Side-chain swaps in a minibinder for a PilZ domain protein

The starting design is a helical minibinder of 67 residues, set against a PilZ domain-containing protein from Desulfocurvibacter africanus.

Target: MVVGKERRRAYRISVPELRVRVAGYEYDFKAWDLSILGIGFMYGANPFRLAQILRLDLLEHSGIIVSGVDAIVSRMGAGVVGCAFLRLQASQQSAVEALVLRMQAEHIAQTGA

Starting design: EEFLEEFLEAMRDDFGDLSKDDIKKIMKAFIKWLRKNGLHMTRKEFREFFRDDAGFDDDEIEDWLDD

A model of the two together, with the target as the first chain:
Amino acid sequence: MVVGKERRRAYRISVPELRVRVAGYEYDFKAWDLSILGIGFMYGANPFRLAQILRLDLLEHSGIIVSGVDAIVSRMGAGVVGCAFLRLQASQQSAVEALVLRMQAEHIAQTGA
Amino acid sequence: EEFLEEFLEAMRDDFGDLSKDDIKKIMKAFIKWLRKNGLHMTRKEFREFFRDDAGFDDDEIEDWLDD
Repeated sequence: MVVGKERRRAYRISVPELRVRVAGYEYDFKAWDLSILGIGFMYGANPFRLAQILRLDLLEHSGIIVSGVDAIVSRMGAGVVGCAFLRLQASQQSAVEALVLRMQAEHIAQTGA
Repeated sequence: EEFLEEFLEAMRDDFGDLSKDDIKKIMKAFIKWLRKNGLHMTRKEFREFFRDDAGFDDDEIEDWLDD
């Protein structure tokens, strides 16, 4: 399959300050990266499988930012689980977009660009 | 329909790295999730999207849809 040379990519940004809560687990996983299309998080002993559908909450020090997001495991390796969001409700999508923009702005401010 | 485009974009890099068997596992799980959530999409609409916009062949798509 040939994908067009001009492609829209969701930029993934490093978000180590965020946590991911997975339904059915008692503790929060450290986030790895985030985009408007998906999230990666870190694991110690990996309980997850490719194609597994998870329900996620995204958390920051100040509490839950986005809750109840369905996602599918699409990447695993190097201590990271990568997930694609399946369908975001309108409020969830707005919150994720705002979060991504805020994280991008903080990253740019740190680099002086 | 817009969420299918977003899903395909999110999976683009992963589809390039995954085997056909792994892609099939993901797509079967995705289709099951769609059915469970009562999303208003026909098999025809699903087939047309993945064939026309994503470039999968009909045999692959039918294999995903097969129970």

The binder's first helix lies across the target's Leu37, Ser74, Arg75 and Leu86, with binder Asp14 hydrogen-bonding to Ser74 and forming a salt bridge with Arg75. The second helix runs past target Leu50 and Ala51 to Ile53, Leu86 and Arg87, and its Trp33 hydrogen-bonds to target Asp70.

All structures here are computed, and every binding outcome is inferred from them, not measured. Each mutant is made from the best design so far, the incumbent, and compared with it.

1. Would L39I be a step backward for this binder? Prediction: no, a step forward. Both leucine and isoleucine rest against target Arg87 from this binder loop, so the contacts do not explain the gain. The swap is carried forward.

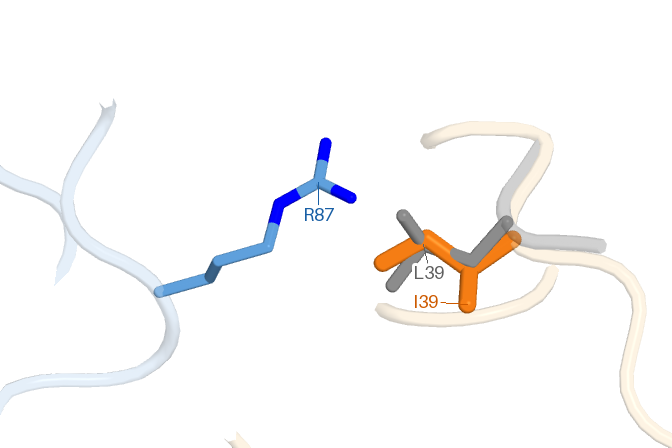
L39I beside target Arg87, with the old side chain gray, the new one orange and target residues blue. These views use one predicted model apiece and draw its polar contacts as dashes; only those that persist from model to model count as bonds in the text.

2. Where does the F7L, L18W, K20V mutant stand relative to the incumbent? Prediction: far behind. In the incumbent, binder Phe7 meets target Leu86, Leu18 grazes target Leu50 and Ser74, and Lys20 has no lasting partner. The mutant cannot be placed reliably, so no single swap can be blamed.

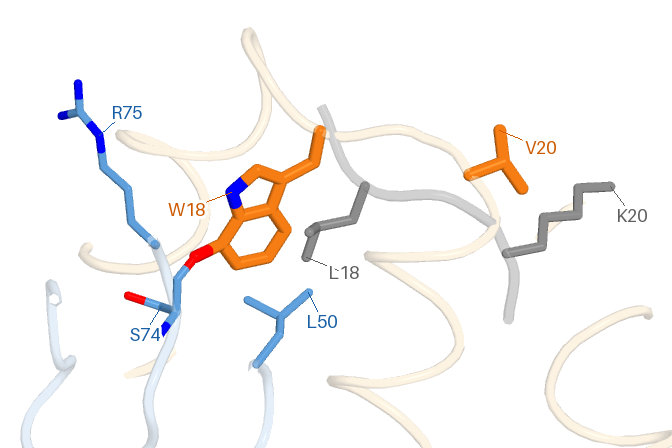
L18W and K20V with target Leu50, Ser74 and Arg75.

3. Could L18W with F46M weaken the interaction? Prediction: yes, greatly. The loop's new tryptophan leans on target Ser74, while position 46, in the third helix, stays off the target. Binder Asn37 gains a hydrogen bond to target Arg87, but Ile39 leaves that arginine and Trp33 loses its bond to target Asp70. Added bulk may unsettle the fit.

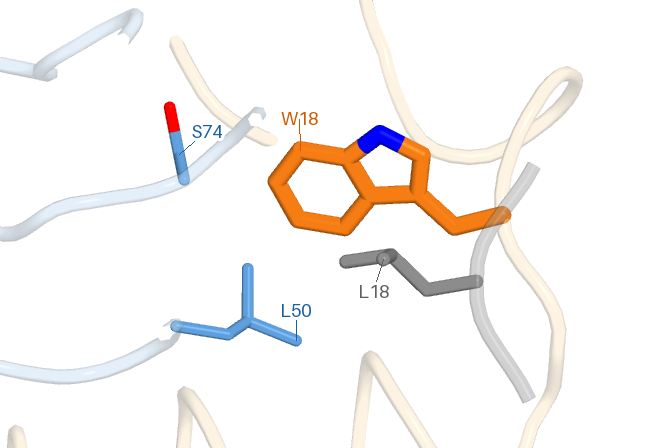
L18W with target Leu50 and Ser74.

4. Would E6H, E9I and I26K set the binder back? Prediction: yes, binding worsens sharply. The binder's two glutamates had lain against target Leu37, and Ile26 against target Ala51 and Ile72. No dependable pose emerges. A charged lysine on that nonpolar patch could be costly, though it is not tested alone.

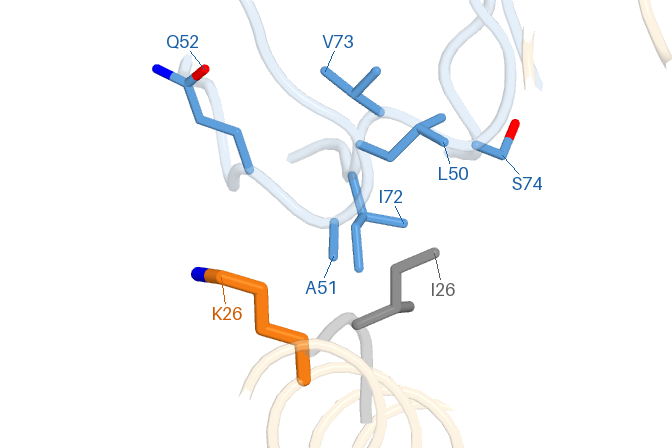
I26K near target Leu50, Ala51 and Ile72.

5. How does the E1S, D22E mutant compare with the incumbent? Prediction: it comes out ahead. Position 1 stays clear of the target, the longer Glu22 keeps the second helix touching target Leu50, and binder Asp17 gains a salt bridge to target Arg75. That pairing may help, but neither swap can be credited separately. Both are kept.

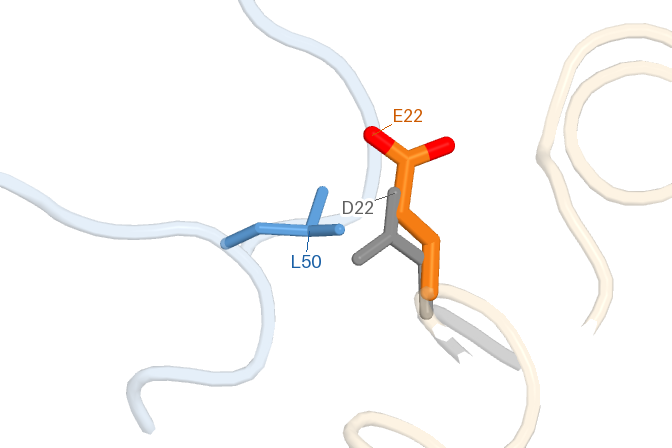
D22E beside target Leu50.

6. Could I23A loosen the binder's hold? Prediction: yes, it likely does. Neither side chain at this second-helix position makes steady target contact, yet the hydrogen bond from binder Trp33 to target Asp70 disappears. Isoleucine may support the binder's own fold.

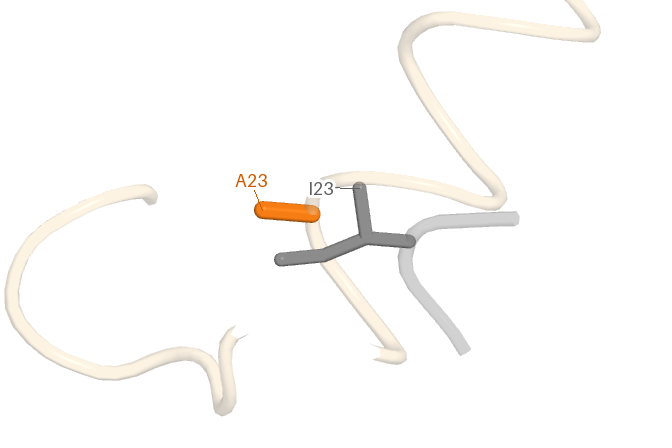
I23A, with no target residue near enough to draw.

7. Would F3Y with D13F be a step backward? Prediction: yes, binding worsens. In the first helix, Tyr3 meets target Arg87 as phenylalanine did, and Phe13 only brushes target Arg75, as aspartate did. The contacts give no clear cause, although losing an acid near arginines could matter.

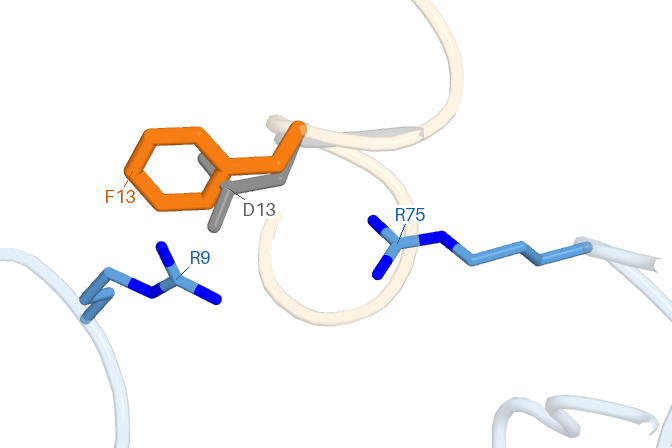
D13F with target Arg9 and Arg75.

8. Where does the F7L, L18Y, F30W mutant stand? Prediction: far behind the incumbent. Binder Phe7 and Phe30 had shared target Leu86, and Leu18 had covered target Leu50. With all three nonpolar contacts reshaped at once, the mutant finds no convincing placement.

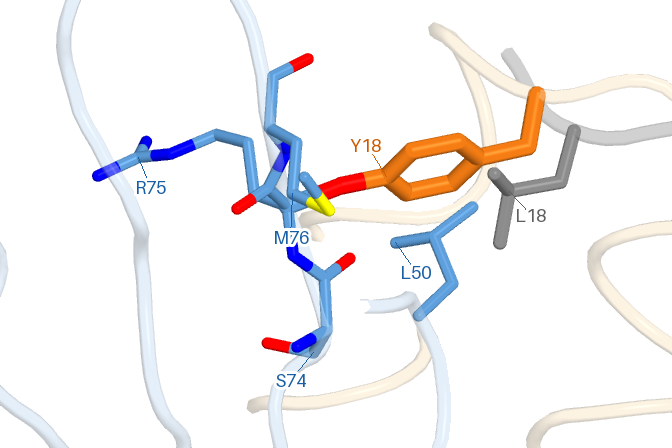
L18Y with target Leu50, Ser74, Arg75 and Met76.

9. Could L18W alone weaken the interaction? Prediction: yes, severely. Tryptophan keeps leucine's contact with target Leu50 and extends to Ser74, while binder Asp14 stops nestling against that serine. The large ring may crowd its neighbor, and this swap could suffice to explain mutants 2 and 3.

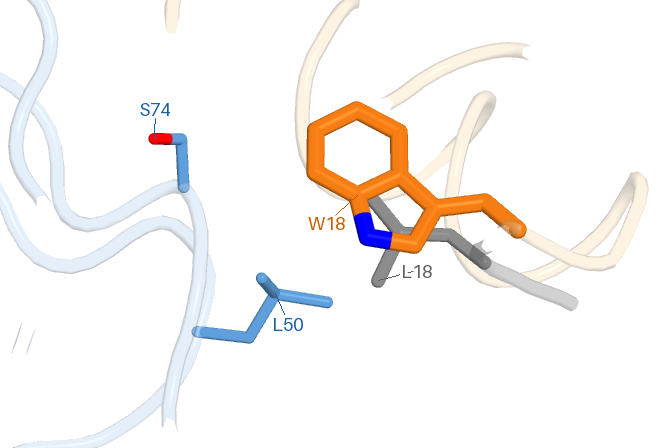
L18W on its own, beside target Leu50 and Ser74.

10. Would K25F, A29Y and W33Y cost the binder ground? Prediction: yes, a great deal. Binder Lys25 had skimmed target Ala51, and Ala29 had sat against it. Trp33 had spanned target Ile53, Asp70, Leu86 and Arg87. The mutant's position is uncertain; new bulk on the second helix and the loss of tryptophan are both plausible causes.

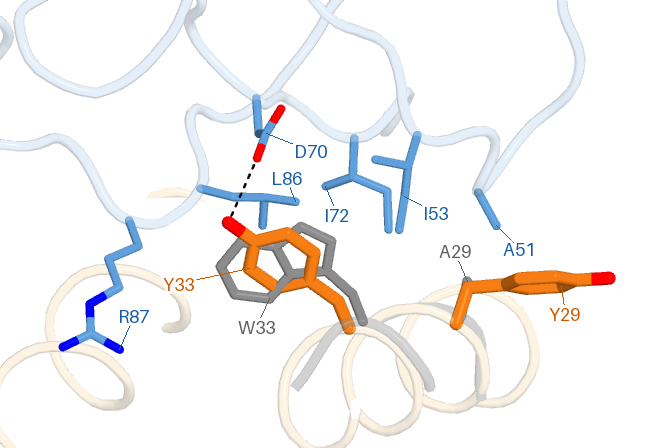
W33Y and A29Y with target Ala51, Ile53, Asp70, Leu86 and Arg87.

11. How does the F3W, E9D, L18Q mutant compare? Prediction: it falls far behind. Binder Trp3 adds target Leu86 to the Arg87 contact, Asp9 remains marginal, and polar Gln18 only skims target Leu50, where leucine sat firmly. Binder Phe7 gains target Ile72 and Ala84, and Lys25 settles against Ala51, but Trp33 loses its hydrogen bond. Extra contacts need not mean a better fit.

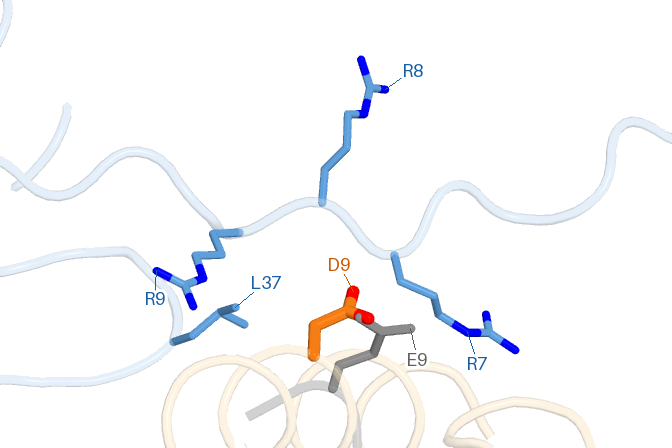
E9D with target Arg7, Arg8, Arg9 and Leu37.

12. Could F3V, K25A and I26V weaken the interaction? Prediction: unlikely; they should strengthen it. Binder Val3 gives up target Arg87 and just reaches Leu86, Ala25 grazes target Ala51 as lysine did, and Val26 retains target Leu50 and Ala51. Smaller side chains may let the helices settle more comfortably, though their individual effects are unknown. All three are carried forward.

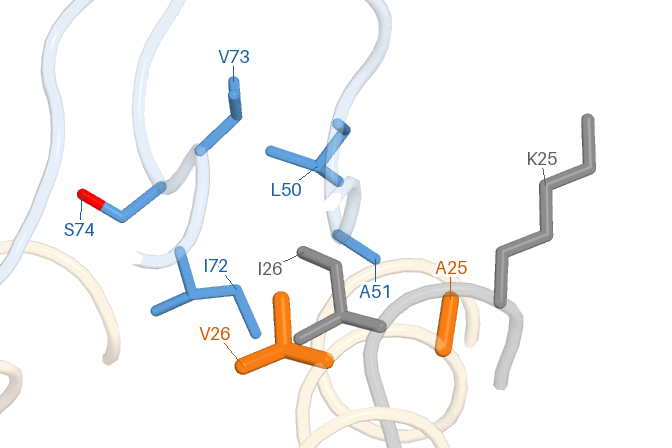
I26V and K25A near target Leu50, Ala51 and Ile72.

13. Would R12K with M27Y be a step backward? Prediction: yes, a large one. Binder Arg12 had been close to the like-charged target Arg7; lysine has no steady partner, and position 27 has none before or after. Despite the apparent relief from repulsion, binder Ala10 leaves target Leu37 and Met11 leaves target Ala84. The first helix may be disturbed indirectly.

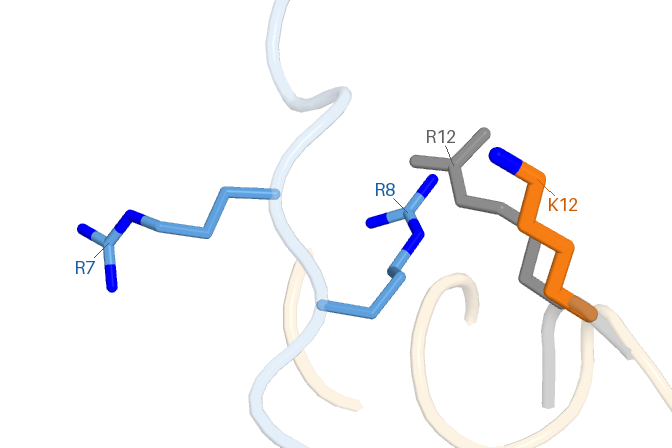
R12K with target Arg7 and Arg8.

14. Where does the M11E, D13F, L18W mutant stand? Prediction: far behind, with no trustworthy pose. Binder Met11 had fitted against target Ser74 and Ala84, Asp13 had formed a salt bridge with target Arg9, and Leu18 had met target Leu50. Adding a charge at 11 and removing one at 13 look unfavorable, but L18W already fares badly alone.

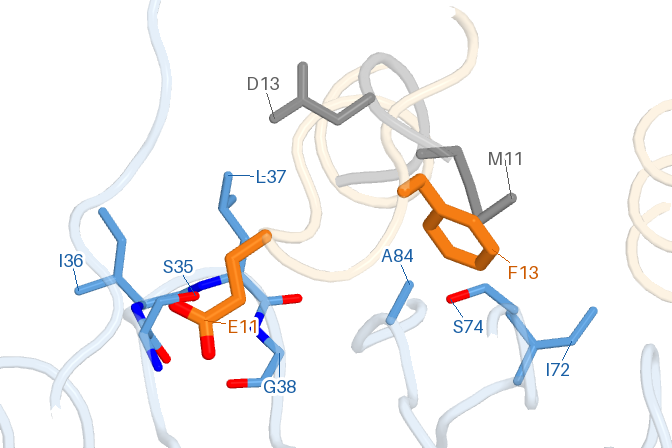
M11E and D13F laid onto the earlier design's pose, near target Leu37, Ser74 and Ala84.

15. Could A29E with D53N weaken the interaction? Prediction: unlikely; it should stay similar. Binder Glu29 touches target Ala51 and Ile53 as alanine did, perhaps with its charge facing water, and binder position 53, in the third helix, stays away from the target. The incumbent remains.

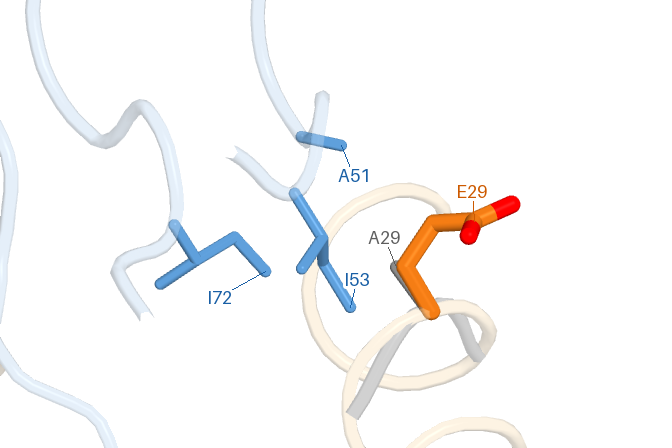
A29E with target Ala51, Ile53 and Ile72.

16. Would F7L alone set the binder back? Prediction: yes, binding worsens markedly. Leucine keeps target Leu86 and adds Ala84, but along the first helix Glu9 loses target Leu37, Met11 loses target Ser74, and Asp13 loses its salt bridge to target Arg9. The aromatic ring seems to position the whole helix.

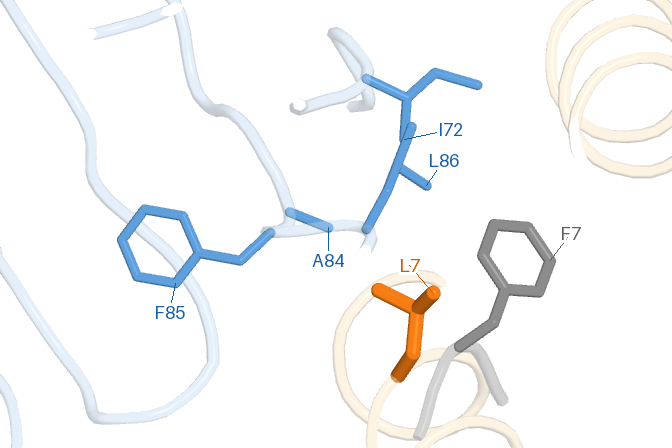
F7L with target Ile72, Ala84, Phe85 and Leu86.

17. How does the A10L, N37L mutant compare? Prediction: it trails far behind. Binder Leu10 keeps target Leu37 and reaches Ala84, which Met11 no longer touches. Binder position 37 trades a faint contact with target Asp70 for one with Arg87, and Trp33 loses Asp70 entirely. Crowding at position 10 is possible, but either swap could be responsible.

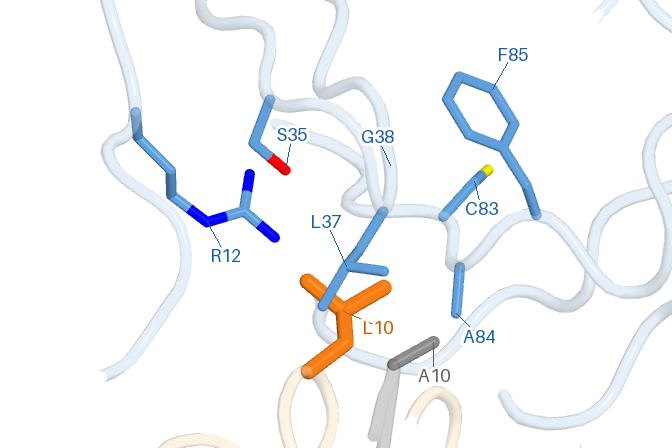
A10L near target Leu37, Gly38 and Ala84.

18. Could L18E weaken the interaction? Prediction: yes, drastically. Glutamate only brushes target Leu50, Ser74, Arg75 and Met76, and the binder shifts. Its Asp14 gains a salt bridge to target Arg12 but no longer rests against Ser74, while Met11 loses target Ala84 and Asp13 its bridge to target Arg9. Alongside the other swaps here, this suggests a site suited to a medium-sized nonpolar side chain.

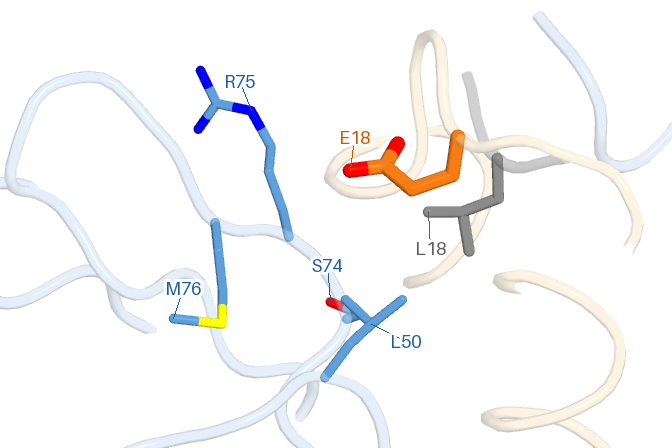
L18E with target Leu50, Ser74, Arg75 and Met76.

The best design overall is mutant 12, carrying E1S, F3V, D22E, K25A, I26V and L39I. It is predicted to bind far better than the start, with a confidently modelled interface.

Final design: SEVLEEFLEAMRDDFGDLSKDEIKAVMKAFIKWLRKNGIHMTRKEFREFFRDDAGFDDDEIEDWLDD

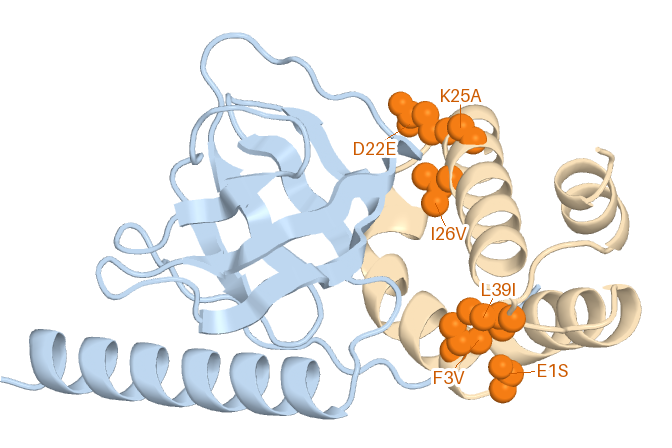
The final complex, with the target pale blue, the binder pale orange and side chains that differ from the start as orange spheres.

The predictions favor a nonpolar core edged with acids. The clearest preferences are for binder Phe7 against target Leu86 and binder Leu18 against target Leu50. The best design also places small Ala10 at target Leu37, Met11 at Ser74 and Ala84, Val26 at Leu50 and Ala51, and Phe30 at Leu86, though none is tested alone. Binder Trp33 supplies both a broad ring and a hydrogen bond to target Asp70, and every mutant seen to lose that bond fares worse. Binder Asp13 pairs with target Arg9, and Asp14 and Asp17 with target Arg75.

The predictions argue against leucine at binder position 7, bulky or polar residues at 18, and trimming Ile23 to alanine, even though it lies off the interface. They also favor caution about new contacts that come at the expense of established ones.